Side-Chain Edits in a Nanobody Designed Against a DUF2624 Protein

The target was a DUF2624 domain-containing protein from the Terrabacteria group.

Target sequence: MFQLIKNYVSKMKIEDVRKFALKNGIELSDSELDFVYRFVKKNYEALYANPNIDLSKYKNHFSEENYQKIMKLVTEYKAKYLGM

Starting nanobody, numbered sequentially rather than by an antibody scheme: QVQLQESGGGLVQAGGSLRLSCAVSGITVSKNGLYWYRQAPGKQRELVAIIIPGIPPMYADSAKGRFTISRDNTKNTVYLQMDNLKPEDTAVYYCNALAGGRRYWGQGTQVTVSS

Predicted complex (target, then binder):
Amino acid sequence: MFQLIKNYVSKMKIEDVRKFALKNGIELSDSELDFVYRFVKKNYEALYANPNIDLSKYKNHFSEENYQKIMKLVTEYKAKYLGM
Amino acid sequence: QVQLQESGGGLVQAGGSLRLSCAVSGITVSKNGLYWYRQAPGKQRELVAIIIPGIPPMYADSAKGRFTISRDNTKNTVYLQMDNLKPEDTAVYYCNALAGGRRYWGQGTQVTVSS
């Protein structure tokens, strides 16, 4: 699992993040998009290792609507597709 | 009841190609995570490829550039196209689904690559 995720993240482009968010009903501002992209690139290993990591300290980088949508999406995807 | 059935395995010479199929019932391939695993004799089962909604397919290093996972939503079927096969690809290949917090396995299909 982690090896496959690492391979994906290593090739991930910022446009991929925008497309994924849009498919899930999340329209990111340019600043929100940049934050998510850089955060995932830097922290994907820690996110994988700690499935219950508290992300609330990053709430101020998003509109309230987008923060709630992002947290719901993350929780749903972990449970539904990653077995977390 | 979720059921998975693999087909398309066989004997092939090195450098050849095979297409594995996984017929799925009880869940839809468009809404669920689907996975290919393989297990060579005397080795642990290893994850080879993943297809999940909303992101591009993901591959292990051993499969990257040679294998392609795909799905056909109308046939409710997942495929593994295997190109440039090598003797080390010899294994039983398993289709797997994660649904409702449970993993479901097919019975596997044997792939044998001769040198």
């Amino acid at each position: 699992m982690f090896q496959l995720i690492k391979n994906y993240v290593s090739k991930m482009k910022i446009e991929d993040v925008r497309k994924f968010a849009l498919k899930n009903g999340i329209e990111l501002s340019d600043s929100e998009l940049d934050f998510v992209y850089r955060f995932v690139k830097k922290n994907y290993e820690a996110l994988y290792a700690n499935p219950n990591i508290d992300l609330s300290k990053y709430k101020n980088h998003f509109s309230e609507e987008n923060y709630q949508k992002i947290m719901k999406l993350v929780t749903e995807y972990k449970a539904k597709y990653l077995g977390m | 009841q979720v059921q998975l059935q693999e087909s398309g395995g066989g004997l092939v010479q090195a450098g050849g190609s095979l297409r594995l199929s996984c017929a799925v019932s009880g869940i839809t391939v468009s809404k669920n995570g689907l996975y290919w695993y393989r297990q060579a004799p005397g080795k642990q089962r290893e994850l080879v490829a993943i297809i999940i909604p909303g992101i591009p397919p993901m591959y292990a290093d051993s499969a990257k550039g040679r294998f392609t996972i795909s799905r056909d939503n109308t046939k409710n079927t997942v495929y593994l196209q295997m190109d440039n096969l090598k003797p080390e690809d010899t294994a039983v290949y398993y289709c797997n689904a994660l649904a409702g917090g449970r993993r479901y396995w097919g019975q596997g299909t044997q792939v044998t690559v001769s040198s």

All structures and outcomes described here were computed, and none was measured.

The first candidate carried aspartate in place of Gly54 and histidine in place of Pro56, both in the nanobody's CDR2. The predicted change in binding was an increase. Glycine had only grazed the target, whereas Asp54 packed against target Phe20 and Lys23 and hydrogen-bonded to Tyr77. His56 kept proline's contact with target Tyr8 and added a hydrogen bond to Asp16. Either new polar group may have helped, and both edits were kept.

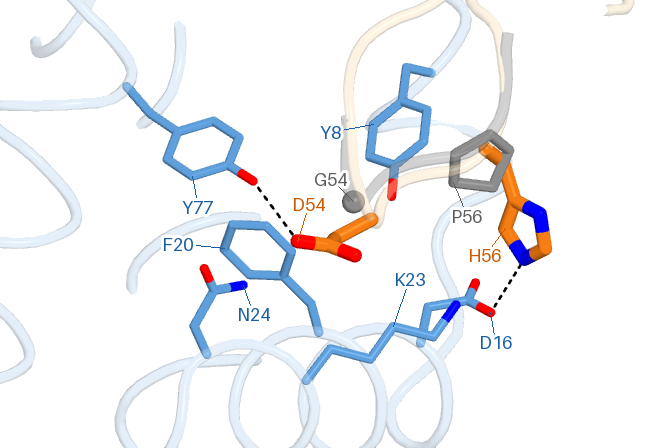
Aspartate for Gly54 and histidine for Pro56, with old side chains gray, new ones orange, and target residues including Asp16, Phe20, Lys23 and Tyr77 blue. Only one of the repeated predictions is pictured each time, with dashes for its possible hydrogen bonds; the text counts only contacts that most of the models share.

When leucine in place of Tyr59 (CDR2) and valine in place of Leu98 (CDR3) were introduced into the best design so far, predicted binding declined sharply. No reliable pose emerged, and the edits were dropped. Tyr59 had hydrogen-bonded through its backbone to target Asn7, and Leu98 had packed on target Tyr81, which the shorter valine might struggle to reach.

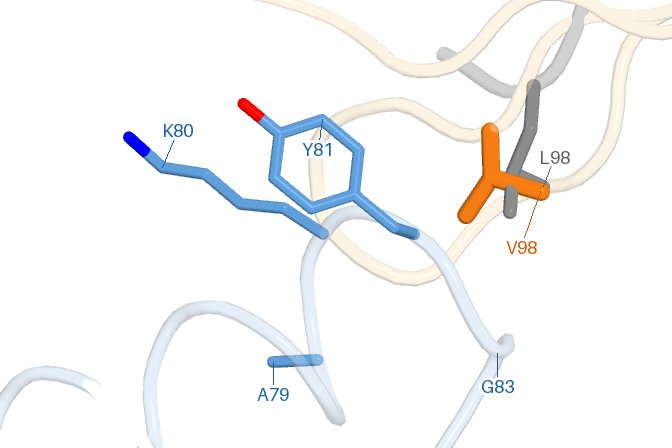
Valine for Leu98, with target Ala79, Lys80, Tyr81 and Gly83.

The candidate with leucine in place of Ile55 (CDR2) and methionine in place of Leu98 showed a predicted gain in affinity. Leu55 retained isoleucine's packing on target Tyr8 and Phe20 and also reached Tyr77, perhaps because its branch point lies farther from the backbone. Met98 gave up the packing on target Tyr81 and only brushed Lys80. The contacts pointed toward Leu55 without isolating its effect, and both edits were carried forward.

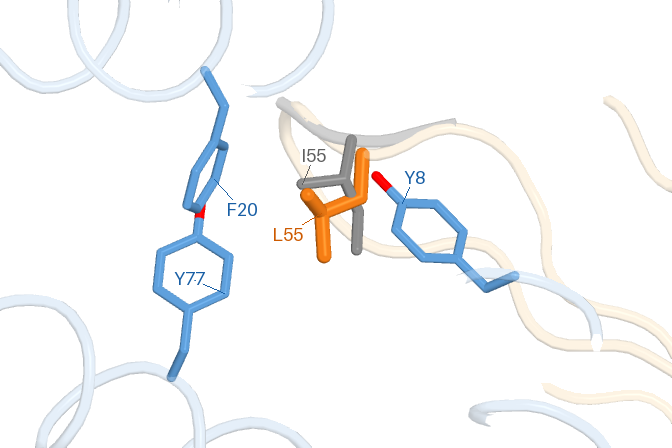
Leucine for Ile55, with target Tyr8, Phe20 and Tyr77.

For phenylalanine in place of Tyr35 (CDR1) and serine in place of Pro53 (CDR2), the computed change in binding was a large decrease. The complex could not be modelled with confidence, and neither edit was kept. Phenylalanine lacks the hydroxyl with which Tyr35 had bonded to the backbone of target Tyr81. Serine lacks the rigid ring that had packed on Tyr81 and may have oriented the nanobody's backbone for its hydrogen bond to target Tyr77.

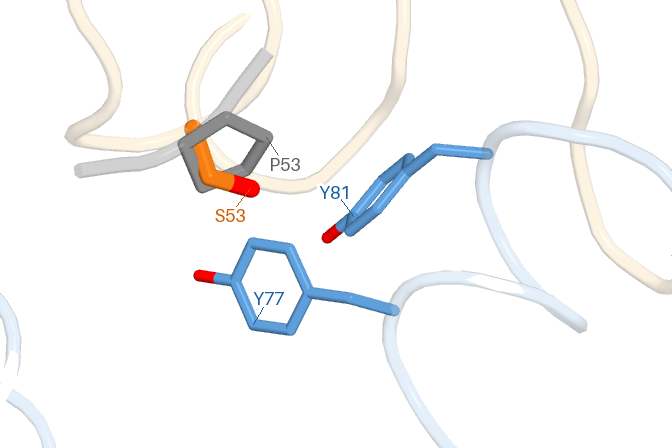
Serine for Pro53, laid onto the earlier design's pose, with target Tyr77 and Tyr81.

When isoleucine went in place of Tyr35 and threonine in place of Tyr59, modelled binding fell steeply. The pose was uncertain, and the candidate was set aside. Isoleucine, like phenylalanine, has no side-chain group to bond with the backbone of target Tyr81. Threonine could in principle keep the backbone bond to target Asn7, although its branching might alter the local conformation.

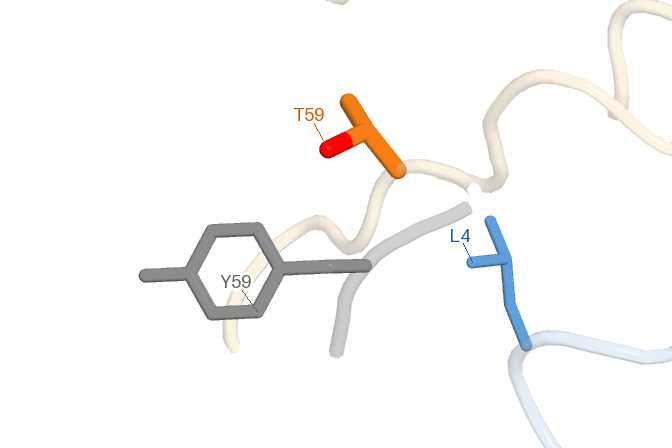
Threonine for Tyr59, with target Leu4.

Tryptophan in place of His56, together with lysine in place of Tyr59, gave a large predicted loss of affinity. This candidate had no dependable pose and was discarded. His56 had packed on target Tyr8 while bonding to Asp16, and the larger indole ring may not have suited that geometry. The loss of Tyr59 could equally have been responsible.

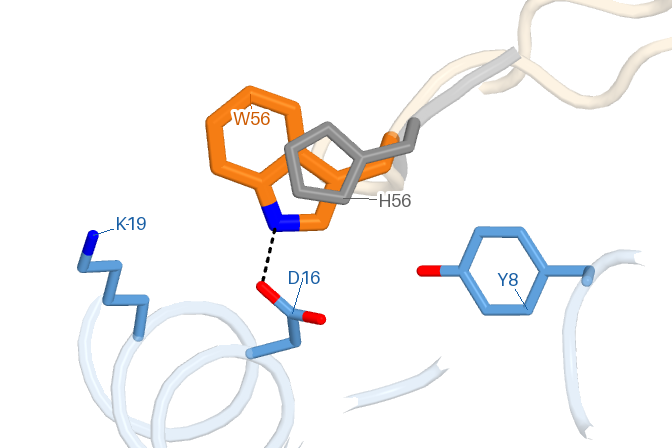
Tryptophan for His56, with target Tyr8, Asp16 and Lys19.

The predicted effect of alanine in place of Ile52 (CDR2) and leucine in place of Tyr59 was a large decrease in binding. No convincing arrangement of the chains was found, and the best design so far stood. Ile52 had lain against target Tyr77 and Tyr81, rings that a methyl group would cover poorly. Leu59, however, had already accompanied a steep decline, so alanine could not be singled out.

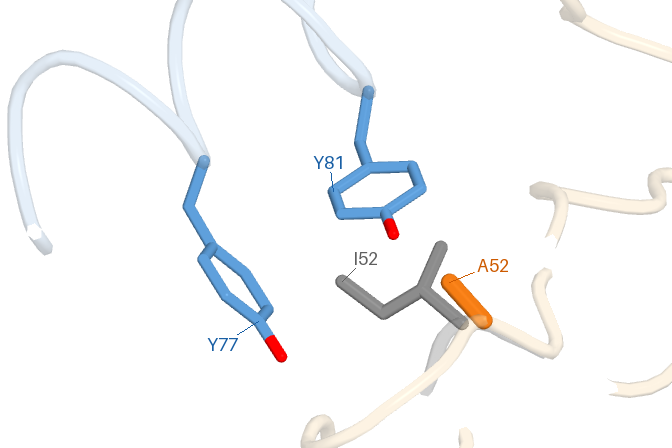
Alanine for Ile52, laid onto the earlier design's pose, with target Tyr77 and Tyr81.

When lysine in place of Pro53 and serine in place of Pro57 entered CDR2, expected binding dropped greatly. The placement of the nanobody became unreliable, and both edits were abandoned. Pro53 had packed on target Tyr81 and bonded through its backbone to Tyr77, while Pro57 had scarcely met target Tyr8. Because proline restricts backbone rotation, these replacements may have loosened the loop.

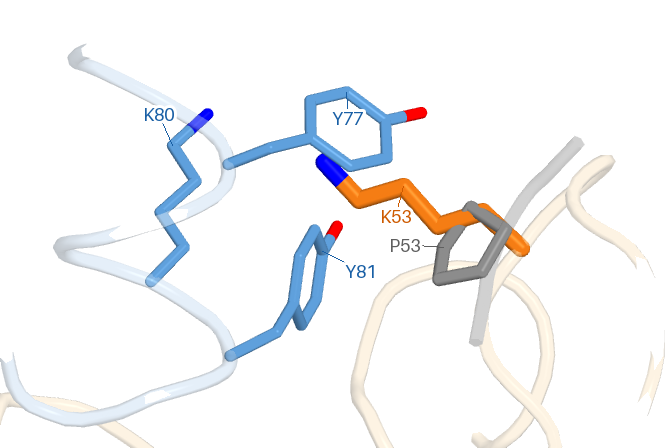
Lysine for Pro53, laid onto the earlier design's pose, with target Tyr77, Lys80 and Tyr81.

A candidate with glutamate in place of Asp54 and asparagine in place of Tyr59 showed a large computed loss of affinity. It yielded no trustworthy pose and was not retained. In the best design so far, Asp54 packed on target Phe20 and Lys23 and hydrogen-bonded to Asn24 and Tyr77. Glutamate preserves the charge but might overshoot these partners, although the change at Tyr59 again confounded the comparison.

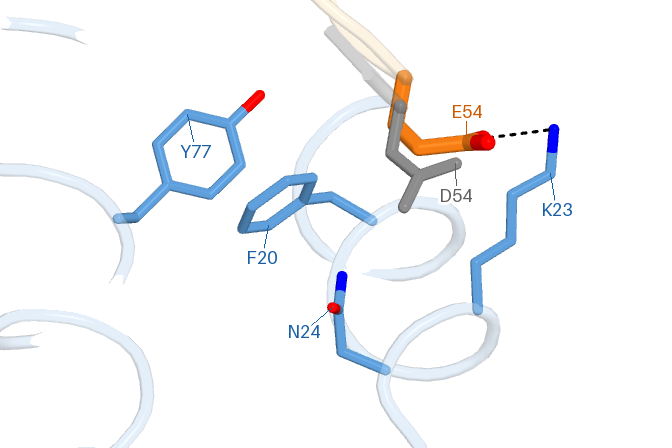
Glutamate for Asp54, with target Phe20, Lys23, Asn24 and Tyr77.

For tryptophan in place of Asp54 and tyrosine in place of Met58 (CDR2), the predicted change in binding was a steep decrease. The binding mode was unresolved, and the pair was dropped. Tryptophan removed the carboxylate from beside target Lys23, Asn24 and Tyr77, while tyrosine replaced a flexible chain that had fitted against target Leu4 and Tyr8. Either ring may have crowded its site.

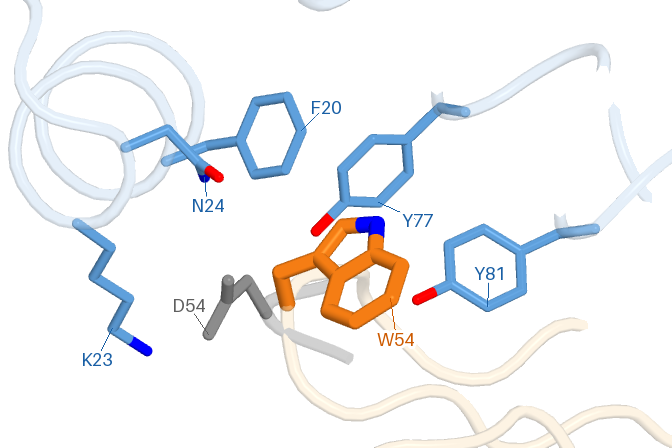
Tryptophan for Asp54, laid onto the earlier design's pose, with target Phe20, Lys23, Asn24 and Tyr77.

When alanine was put in place of Gly33 (CDR1) and serine in place of Tyr59, modelled binding declined greatly. The pose was again doubtful, and neither edit survived. Gly33 had lain at the fringe of target Tyr81, possibly with little room for a methyl group. Every candidate lacking Tyr59 had fared badly, though always with a second edit. Its backbone bond to target Asn7 did not explain this pattern, so its ring may have supported the nanobody's own structure.

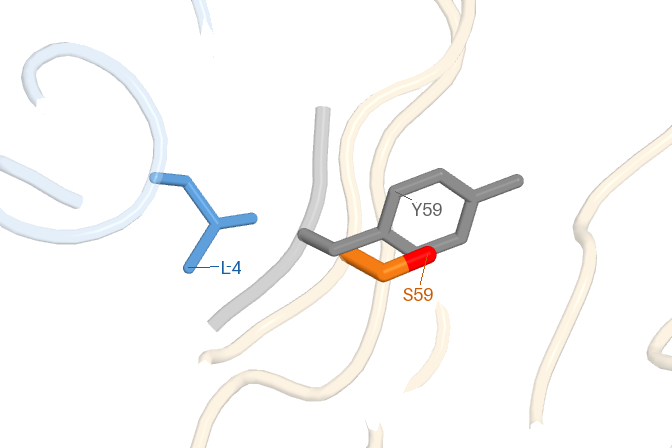
Serine for Tyr59, with target Leu4.

Alanine in place of Asn32 (CDR1), combined with leucine in place of Ile52, produced a predicted gain in affinity. Ala32, like asparagine, made only glancing contact with target Tyr81. Leu52 stayed on target Tyr77 but exchanged Tyr81 for Leu82, and the nanobody's Met98 now packed on target Tyr81 and Gly83. This repacking may have outweighed the loss of the Asp54 bond to target Tyr77 and the His56 contact with target Tyr8. Both edits joined the best design so far.

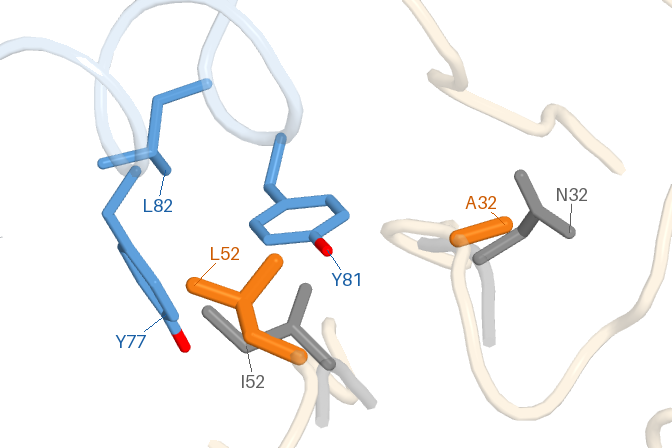
Leucine for Ile52 and alanine for Asn32, with target Tyr77, Tyr81 and Leu82.

The computed change in binding for proline in place of His56 and arginine in place of Met98 was a large decrease. Pro56 regained contact with target Tyr8 but could not bond to Asp16. Arg98 packed on target Tyr81 and Lys80, bringing like charges together, which may have been unfavorable. Elsewhere, the nanobody's Lys64 came close to target Lys11, and Leu52 left target Leu82. The edits were not kept.

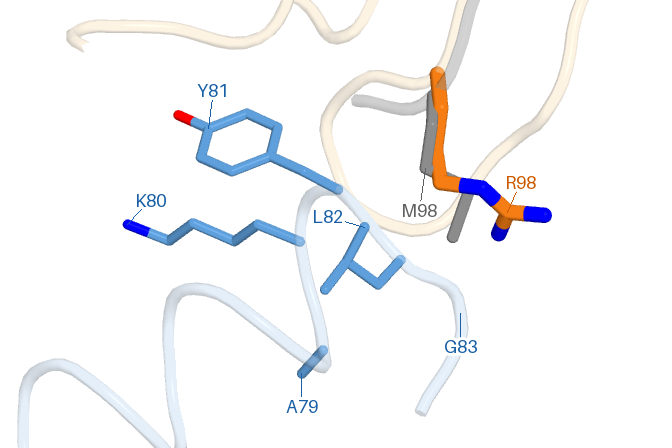
Arginine for Met98, with target Lys80, Tyr81, Leu82 and Gly83.

When leucine in place of Ala32 and glutamate in place of Met98 were introduced, predicted binding fell sharply. No credible pose was obtained, and the candidate was discarded. Leucine added bulk at the edge of target Tyr81, while glutamate put a charge where methionine had packed on Tyr81 and Gly83. With arginine also faring poorly, position 98 seemed to prefer an uncharged chain.

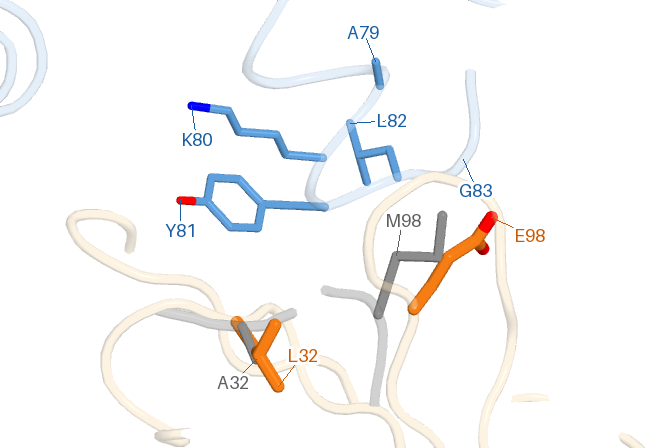
Glutamate for Met98 and leucine for Ala32, laid onto the earlier design's pose, with target Lys80, Tyr81 and Gly83.

The candidate with arginine in place of Met98 and serine in place of Arg103 (CDR3) showed a large predicted loss of affinity. Arg98 merely skimmed target Lys80 through Gly83, and Ser103 lost arginine's faint contact with target Leu82. Leu52 shifted from target Leu82 to Tyr81, and the nanobody's Lys31 gained a backbone bond to Tyr81. These new contacts apparently did not compensate, and both edits were dropped.

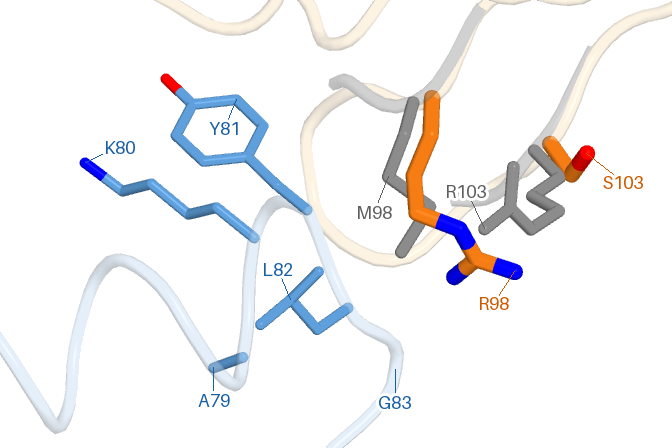
Arginine for Met98 and serine for Arg103, with target Lys80, Tyr81, Leu82 and Gly83.

For phenylalanine in place of Ile50 and proline in place of Met58, both in CDR2, the modelled change in binding was a large decrease. Phe50 kept target Leu4 but lost Met1, and Pro58 lost methionine's hold on Leu4 and Tyr8. Although the nanobody's Pro57 now packed on target Tyr8, Leu55 left target Tyr77, and the backbone bonds from Tyr59 and Asp61 to target Asn7 and Gln3 disappeared. The disturbance thus seemed to spread beyond the edited sites, and neither edit was retained.

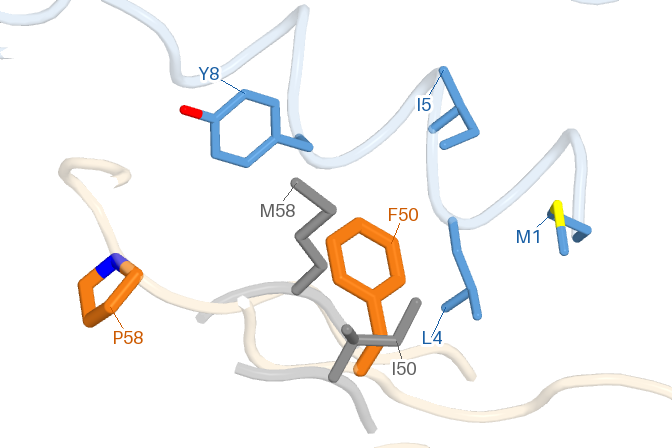
Phenylalanine for Ile50 and proline for Met58, with target Met1, Leu4, Ile5 and Tyr8.

The best design overall carried Ala32, Leu52, Asp54, Leu55, His56 and Met98. It was predicted to bind far better than the starting nanobody, with moderate confidence in the modelled interface.

Final sequence: QVQLQESGGGLVQAGGSLRLSCAVSGITVSKAGLYWYRQAPGKQRELVAIILPDLHPMYADSAKGRFTISRDNTKNTVYLQMDNLKPEDTAVYYCNAMAGGRRYWGQGTQVTVSS

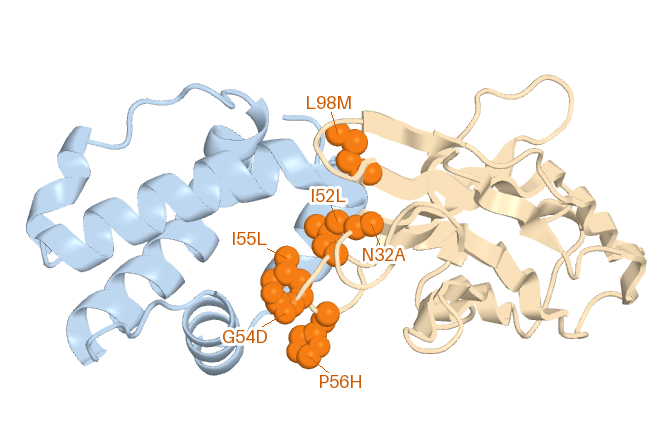
The whole final complex, with the target pale blue, the nanobody pale orange, and side chains that differ from the start as orange spheres.

Against this largely helical site, the predictions favored aliphatic packing supported by well-placed hydrogen bonds. Near the target's N-terminus, the nanobody's Ile50 and Met58 and framework Leu47 and Ala60 covered the patch formed by Met1, Leu4 and Tyr8. Tyr59 and framework Asp61 bonded to target Asn7 and Gln3. Around target Phe20, Tyr77, Tyr81 and Leu82, the preferred nanobody residues were leucine at 52 and 55, proline at 53 and a long, uncharged chain at 98, with Tyr35 bonding to the target's backbone. Target Lys23 was best met by a short acidic side chain at 54, and target Asp16 by histidine at 56.

The predictions disfavored replacing the nanobody's Tyr35, Pro53 or Tyr59, shrinking 52, putting a charge at 98 or proline at 58, and adding large aromatic rings at 50, 54, 56 or 58. Because every edit was made as part of a pair, these preferences for individual positions remain inferences.